# Nanobody mutants against an archaeal 4VR domain protein

The target is an archaeal protein containing a 4-vinyl reductase (4VR) domain. Its binding site combines strands and adjoining loops with the edge of a helix.

Target sequence: MKFVKLSQSEFEEIRKLYEGVMSQACYGLFFREGMILGEEMGKIAAQEPEKYFEICANLLRARGWVDNIVFQETTAVAEGSIEIGAQADGATCHRLRGIVRRIYELQTHRRLHCEEIECVSKGDRHCVFKLEQVRGE

Starting nanobody: QVQLQESGGGLVQAGGSLRLSCAASGNIDSRFNMGWYRQAPGKEREFVAGIVYDYPDYADSVKGRFTISRDNAKNTVYLQMNSLKPEDTAVYYCAAYNSGGSKTYWGQGTQVTVSS

In silico complex, binder last:
């Protein structure tokens, strides 16, 4: 299995390229990319169900998405997200939001909404993701 | 290597309040997810409330009535239970685990009984 390493600054410049071409439309694509990545991590973690969230957290750390992440019942709290940037007027961790949503969906077997309700990019202390069940299924 | 000690349970009339405490000892850091579960007779253990750093999380059945808080200097988590109902009667367990841990640490439980 081959991996590619990108620096945080290289990742940032690639993000700026997409924003320049697509404006805010790229954020939905970043989220959908995150859903794909979360699916793959969740499948790995599901091989040891009693360690599911531990393995997800280890994968996110090992692959450089976060310095740390803690999964609660309906909230995930992340430190050092690769997607944080300079002061922004909104949350920026679009791929991580998709990863988190899918990790929770695979474990709970429910369709969820995931919002980044706090983000270091807009001055908060942590990146915080809130999960809510989608009404009507 | 985490040990949890609950206190504050007891008998209270409906509409009353109780405050539960859970003191953690051992190698605790701010990344532990700590909180409360409860188990009524004949039912499965259910989530009540949890907290990581200053970010609380609640079961729908207790929102607006229960408040979780943390005193990091004392490694202690509190559950303020207001407007108690007979259906809140259960053994309340303190729980802790980190996001990378495979093991949940449990306290021995404290009984809360709400009489009508």

Numbering is sequential along each chain, not by an antibody scheme. All structures and binding verdicts here come from computation, not measurement.

The starting design is the first running best. Its CDR2 loop lies across target Val70, Gln72 and Val77 and reaches the Glu73–Thr74 loop, while CDR3 meets the helix at target Glu54. Every mutation is in the binder, and each mutant is built from and compared with the running best.

## Arg31→Phe, Ser99→Gly, Gly100→Asn

Q: Does this mutant hold the target as well as before?

A: Yes, about as well, by prediction, so the running best stays. In CDR3, Asn100 gains hydrogen bonds to the backbone of target Ile69 and Phe71, but Gly99 gives up serine's bonds to target Glu54 and Ile69. Gain and loss may cancel. In CDR1, Phe31 loses arginine's faint contacts.

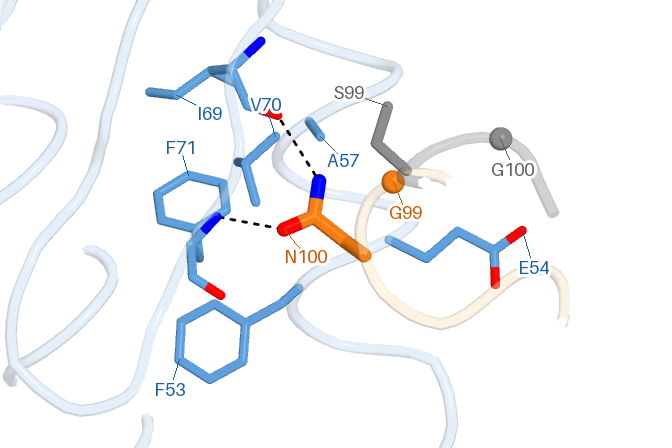
Gly100→Asn and Ser99→Gly near target Glu54, Ile69 and Phe71, with old side chains gray, new ones orange and target residues blue. Dashes in these pictures mark polar contacts in a single prediction; only those that persist from model to model count as bonds in the text.

## Val52→Ser, Tyr53→Phe, Gly100→Asp

Q: Would these mutations hurt the binder's grip?

A: Yes, predicted binding weakens sharply, and no reliable pose emerges. In the running best, Val52 rests against target Val70 and Gln72, and Tyr53 hydrogen-bonds to target Glu79. Serine offers less nonpolar surface, phenylalanine lacks the hydroxyl, and Asp100 could repel target Glu54, but their effects cannot be separated.

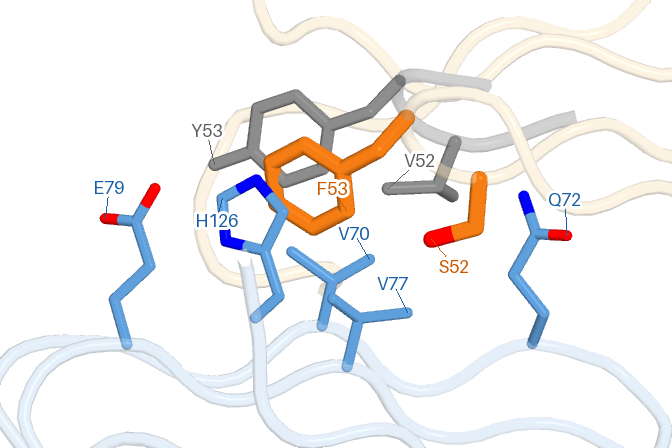
Tyr53→Phe and Val52→Ser beside target Val70, Gln72, Val77 and Glu79.

## Arg31→Thr, Gly101→Asn, Ser102→Trp

Q: Would you keep this mutant or drop it?

A: Drop it; predicted binding suffers, and the pose is uncertain. Arg31 only grazes target Asn68 and Val70, and CDR3's Gly101 and Ser102 only brush the target helix, so lost contacts explain little. Larger side chains may restrict the loop.

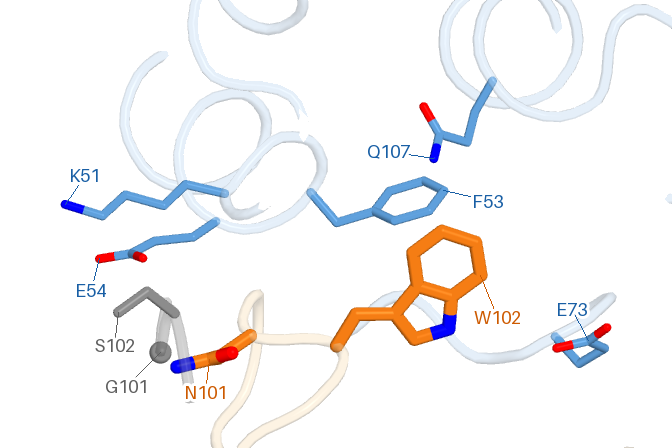
Ser102→Trp and Gly101→Asn, overlaid on the earlier pose near target Lys51 and Glu54.

## Tyr55→Pro, Asp57→Ala, Gly101→Asn

Q: Does this mutant hold on as well as the running best?

A: No, it is predicted to hold far less well, with no dependable pose. Tyr55 lies against target Val77 and Val128 and hydrogen-bonds to target Glu118 and His126. Asp57 bonds to the target's Glu73–Thr74 loop and forms a salt bridge with its Lys130. Neither proline nor alanine can supply those side-chain bonds.

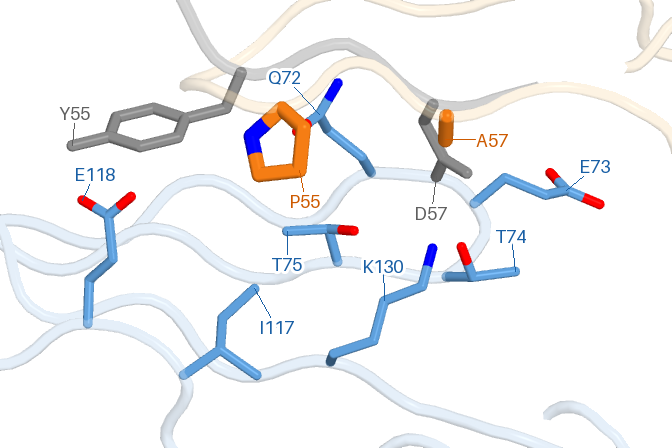
Asp57→Ala and Tyr55→Pro, overlaid on the earlier pose near target Thr74, Glu118 and Lys130.

## Tyr55→Met, Asp57→Gln, Gly101→Lys

Q: Would this combination loosen the grip?

A: Yes, greatly, according to the model, which cannot place the binder with confidence. Methionine is hydrophobic but lacks tyrosine's ring and hydroxyl, while glutamine is longer than aspartate and has no charge for target Lys130. General resemblance seems insufficient, though Lys101 may contribute.

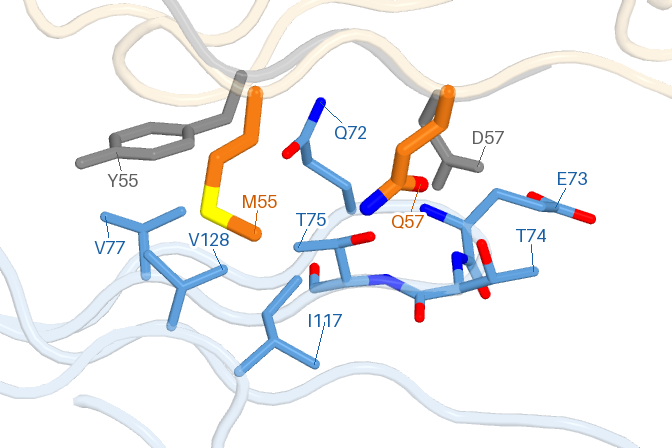
Asp57→Gln and Tyr55→Met, overlaid on the earlier pose near target Thr74, Val77 and Val128.

## Val52→Leu, Tyr55→Asn, Gly101→Ser

Q: Is this a mutant to keep or to drop?

A: Drop it; computed binding falls steeply and the pose is unresolved. Asp57 remains, yet does not suffice. Asn55 is probably too short to span tyrosine's contacts, and Leu52 may crowd target Val70 and Gln72.

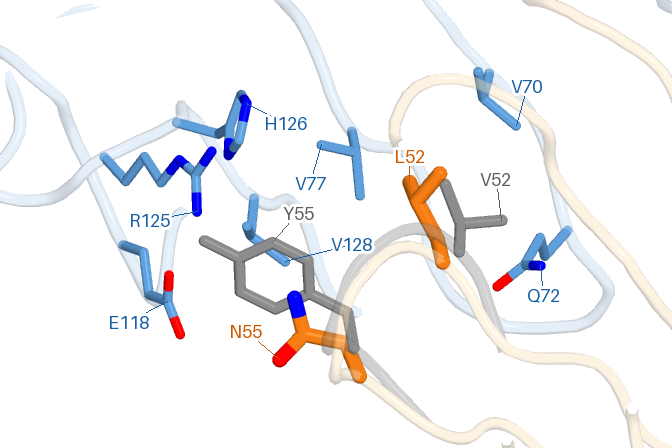
Tyr55→Asn and Val52→Leu beside target Val70, Gln72, Glu118 and His126.

## Asn33→Val

Q: Does this mutant still hold the target as well?

A: Yes, and the prediction is far better, making it the running best. In CDR1, Asn33 only skims target Val70, Phe71 and Gln72. Val33 settles against that Gln72, and binder Ile51 gains a backbone hydrogen bond to the same residue. This lone mutation earns the credit, perhaps because a compact nonpolar side chain helps seat CDR2.

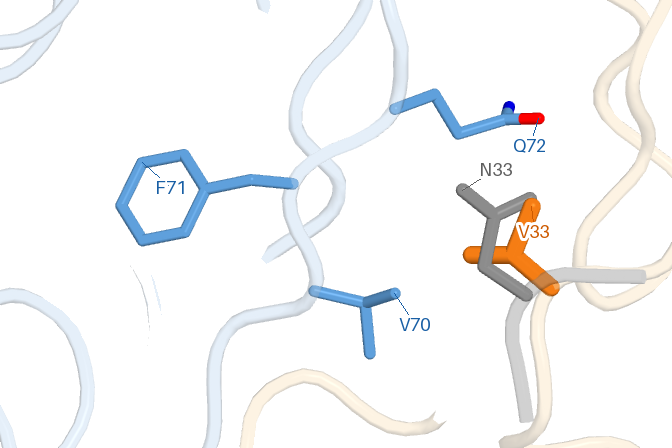
Asn33→Val beside target Val70, Phe71 and Gln72.

## Val52→Leu, Asp57→Lys, Ser99→Ile

Q: Would these mutations hurt the hold on the target?

A: Yes, modelled binding is much weaker, in a different pose. Lys57 abandons aspartate's partners and pairs with target Asp67, near the like-charged target Arg61. Leu52 shifts toward target Asn68, and Ile99 spreads over the strands around target Val70 and Val77. These new contacts apparently cannot replace the original network.

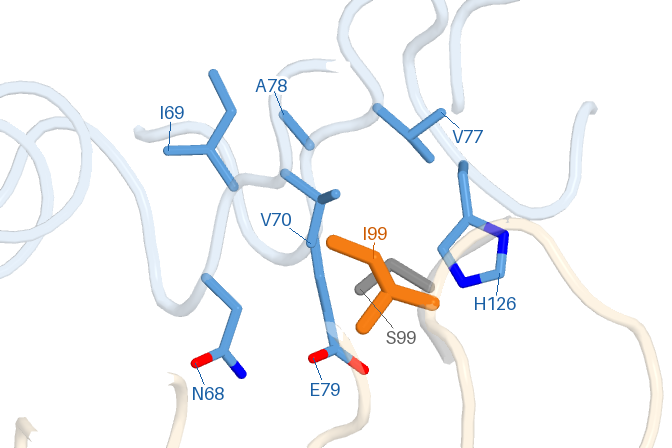
Ser99→Ile near target Ile69, Val70 and Val77, with the old binder overlaid on the new pose.

## Asp54→Asn, Asp57→Ser, Ser102→Thr

Q: Would you keep these mutations or drop them?

A: Drop them; predicted binding suffers badly, without a trustworthy pose. Two CDR2 salt bridges lose their charge: Asp54's with target Arg125 and Asp57's with target Lys130. Position 57 has more contacts to lose, making it the likelier cause.

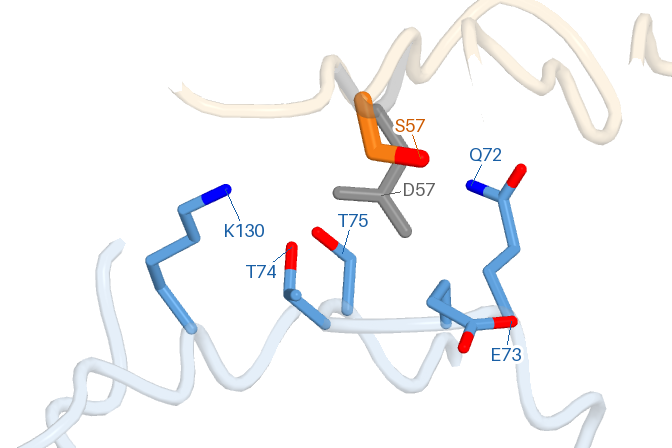
Asp57→Ser, overlaid on the earlier pose near target Glu73, Thr74 and Lys130.

## Ile51→Asn, Asp57→Leu, Ser99→Phe

Q: Does the binder hold on as well with these changes?

A: No, its predicted hold is far weaker and its placement uncertain. Leucine approximates aspartate's shape but cannot make its polar bonds. Asn51 may disturb the backbone that bonds to target Gln72, and Phe99 lacks the hydroxyl that suits the backbone of target Phe71.

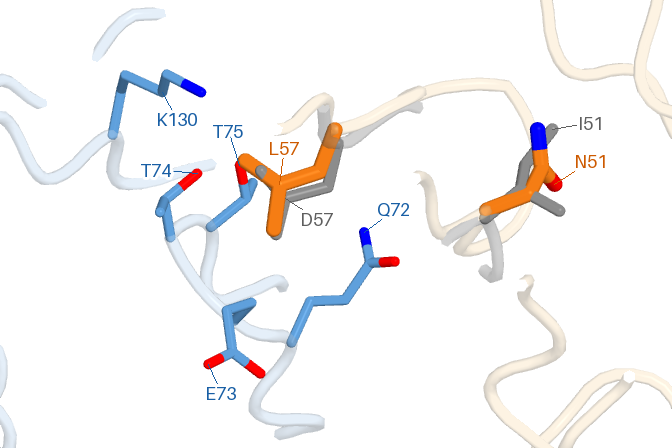
Asp57→Leu and Ile51→Asn, overlaid on the earlier pose near target Gln72, Thr74 and Lys130.

## Tyr53→Phe, Asp57→Asn, Tyr97→Gln

Q: Would this mutant have a weaker grip?

A: Yes, much weaker by prediction, with no convincing pose. Asparagine keeps aspartate's size, hinting that charge matters at 57. However, Tyr53's bond to target Glu79 and CDR3 Tyr97's bond to the backbone of target Phe71 are also at stake.

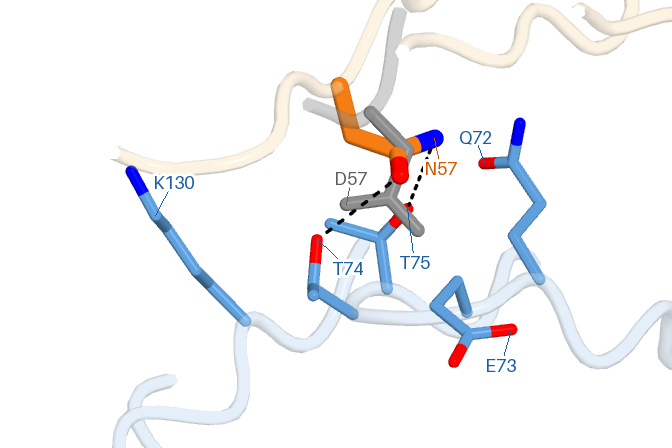
Asp57→Asn beside target Glu73, Thr74 and Lys130.

## Ser30→Arg, Tyr53→Phe, Asp54→Arg

Q: Should this mutant be kept or dropped?

A: Keep it; predicted binding improves, and it becomes the running best. In CDR1, Arg30 forms a salt bridge with target Glu79 where serine had no lasting contact. Phe53 loses its hydrogen bond to that glutamate but still lies against target Val77 and His126. Arg54 pairs with target Glu118, replacing aspartate's bridge to target Arg125. Positive charges plausibly suit these glutamates, though no mutation is isolated.

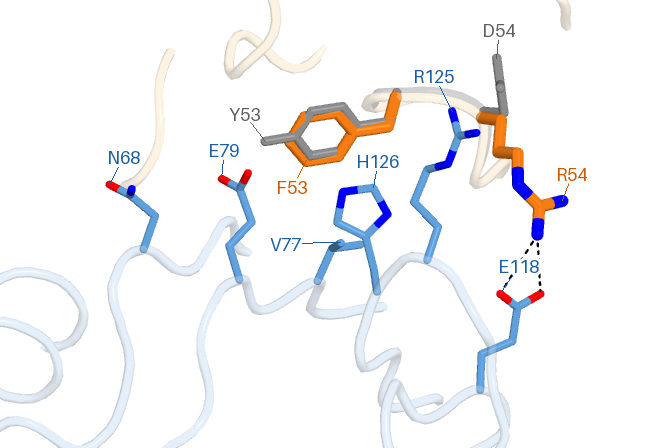
Tyr53→Phe and Asp54→Arg near target Val77, Glu79, Glu118 and Arg125.

## Tyr97→Arg, Ser99→Gly, Gly100→Asn

Q: Does this mutant hold the target as well as before?

A: Yes, and it is expected to hold better, so it becomes the running best. Arg97 preserves tyrosine's bond to the backbone of target Phe71. Asn100 bonds to the backbone of target Ile69 and Phe71 and rests on target Glu54, while Gly99 surrenders serine's Ile69 bond. Elsewhere, Arg31 gains packing on target Val70, Val33 and Ser102 loosen, and Tyr55 loses its bond to target Glu118.

Gly99 and Asn100 also appear in the neutral first mutant, so any benefit may depend on the accompanying residues.

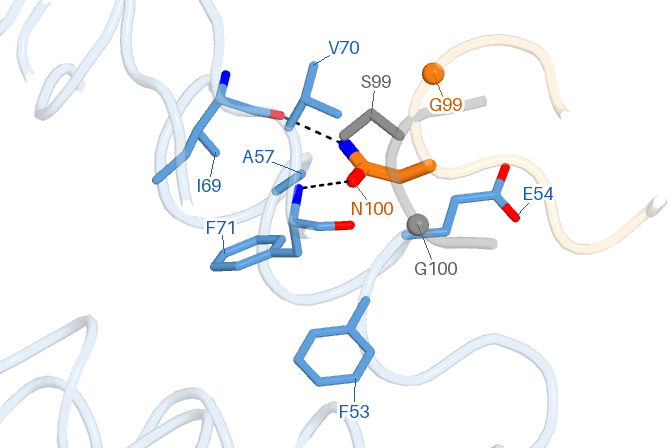
Gly100→Asn and Ser99→Gly beside target Glu54, Ile69 and Phe71.

## Val33→Asn, Gly99→Ser, Asn100→Leu

Q: Would these changes hurt the grip?

A: Yes, predicted binding drops sharply. Leu100 cannot make asparagine's bonds and lies against target Arg61 instead. With Asn33 restored, Ile51's backbone bond to target Gln72 disappears, consistent with valine supporting it. Arg31's packing and Asp57's bond to target Thr75 also go. Ser99's packing on target Val70 and Tyr55's recovered bond to target Glu118 evidently do not compensate.

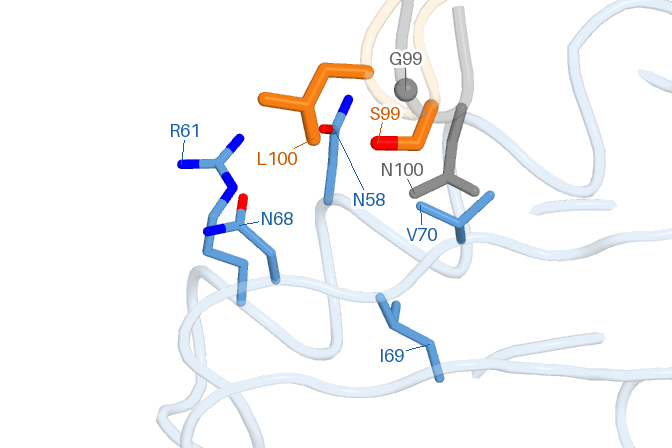
Asn100→Leu and Gly99→Ser near target Arg61, Ile69 and Val70, with the old binder overlaid on the new pose.

## Ser102→Thr

Q: Would you keep this mutation or drop it?

A: Either way; predicted binding hardly shifts, and the running best stays. Serine brushes target Glu50 and Glu54, while threonine rests on target Lys51. This peripheral contact seems to add little.

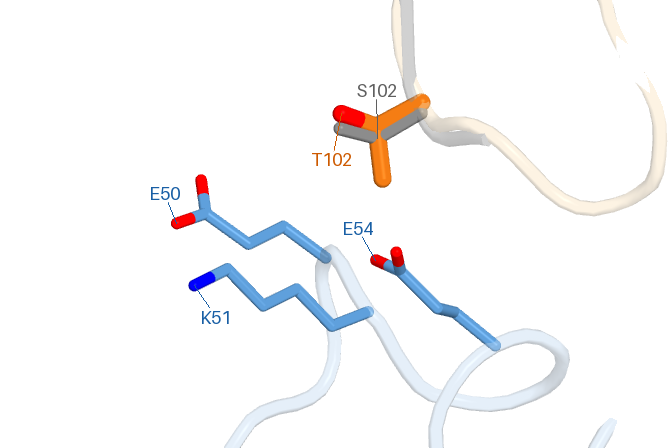
Ser102→Thr beside target Glu50, Lys51 and Glu54.

## The final design and what this target wants

The overall best carries Ser30→Arg, Asn33→Val, Tyr53→Phe, Asp54→Arg, Tyr97→Arg, Ser99→Gly and Gly100→Asn. It is predicted to bind far better than the start, with a confidently modelled interface.

Final sequence: QVQLQESGGGLVQAGGSLRLSCAASGNIDRRFVMGWYRQAPGKEREFVAGIVFRYPDYADSVKGRFTISRDNAKNTVYLQMNSLKPEDTAVYYCAARNGNGSKTYWGQGTQVTVSS

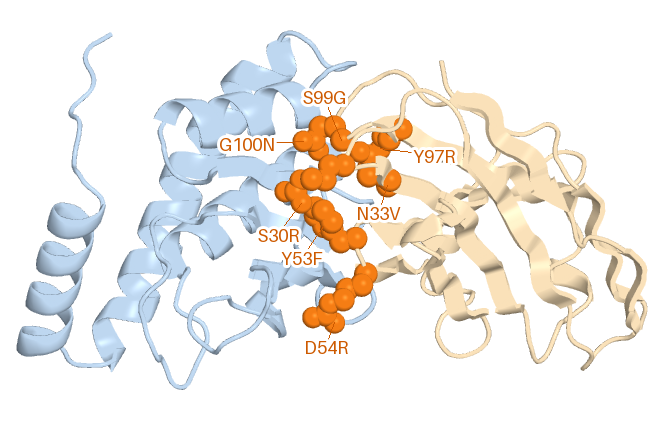
The final complex, with the target pale blue, the binder pale orange and side chains that differ from the start as orange spheres.

The predictions favor a CDR2 core with compact Val52 against target Val70 and Gln72, aromatic rings at 53 and 55 against target Val77 and His126, and negatively charged Asp57 at the target's Glu73–Thr74 loop and Lys130. The hydroxyl at 53 is dispensable, at least alongside Arg30 and Arg54.

Around this core, they favor small, nonpolar Val33, the clearest single gain, and hydrogen-bond donors at 97 and 100 for the backbone of target Ile69 and Phe71. Arginines at 30 and 31 complement target Glu79. Arg54 is less certain, since it ends up near target Arg125 without its Glu118 bridge.

The predictions argue against replacing Val52, Tyr55 or Asp57, or placing bulky hydrophobic residues at 99 or 100. Every such mutant fares far worse, although each also carries other mutations.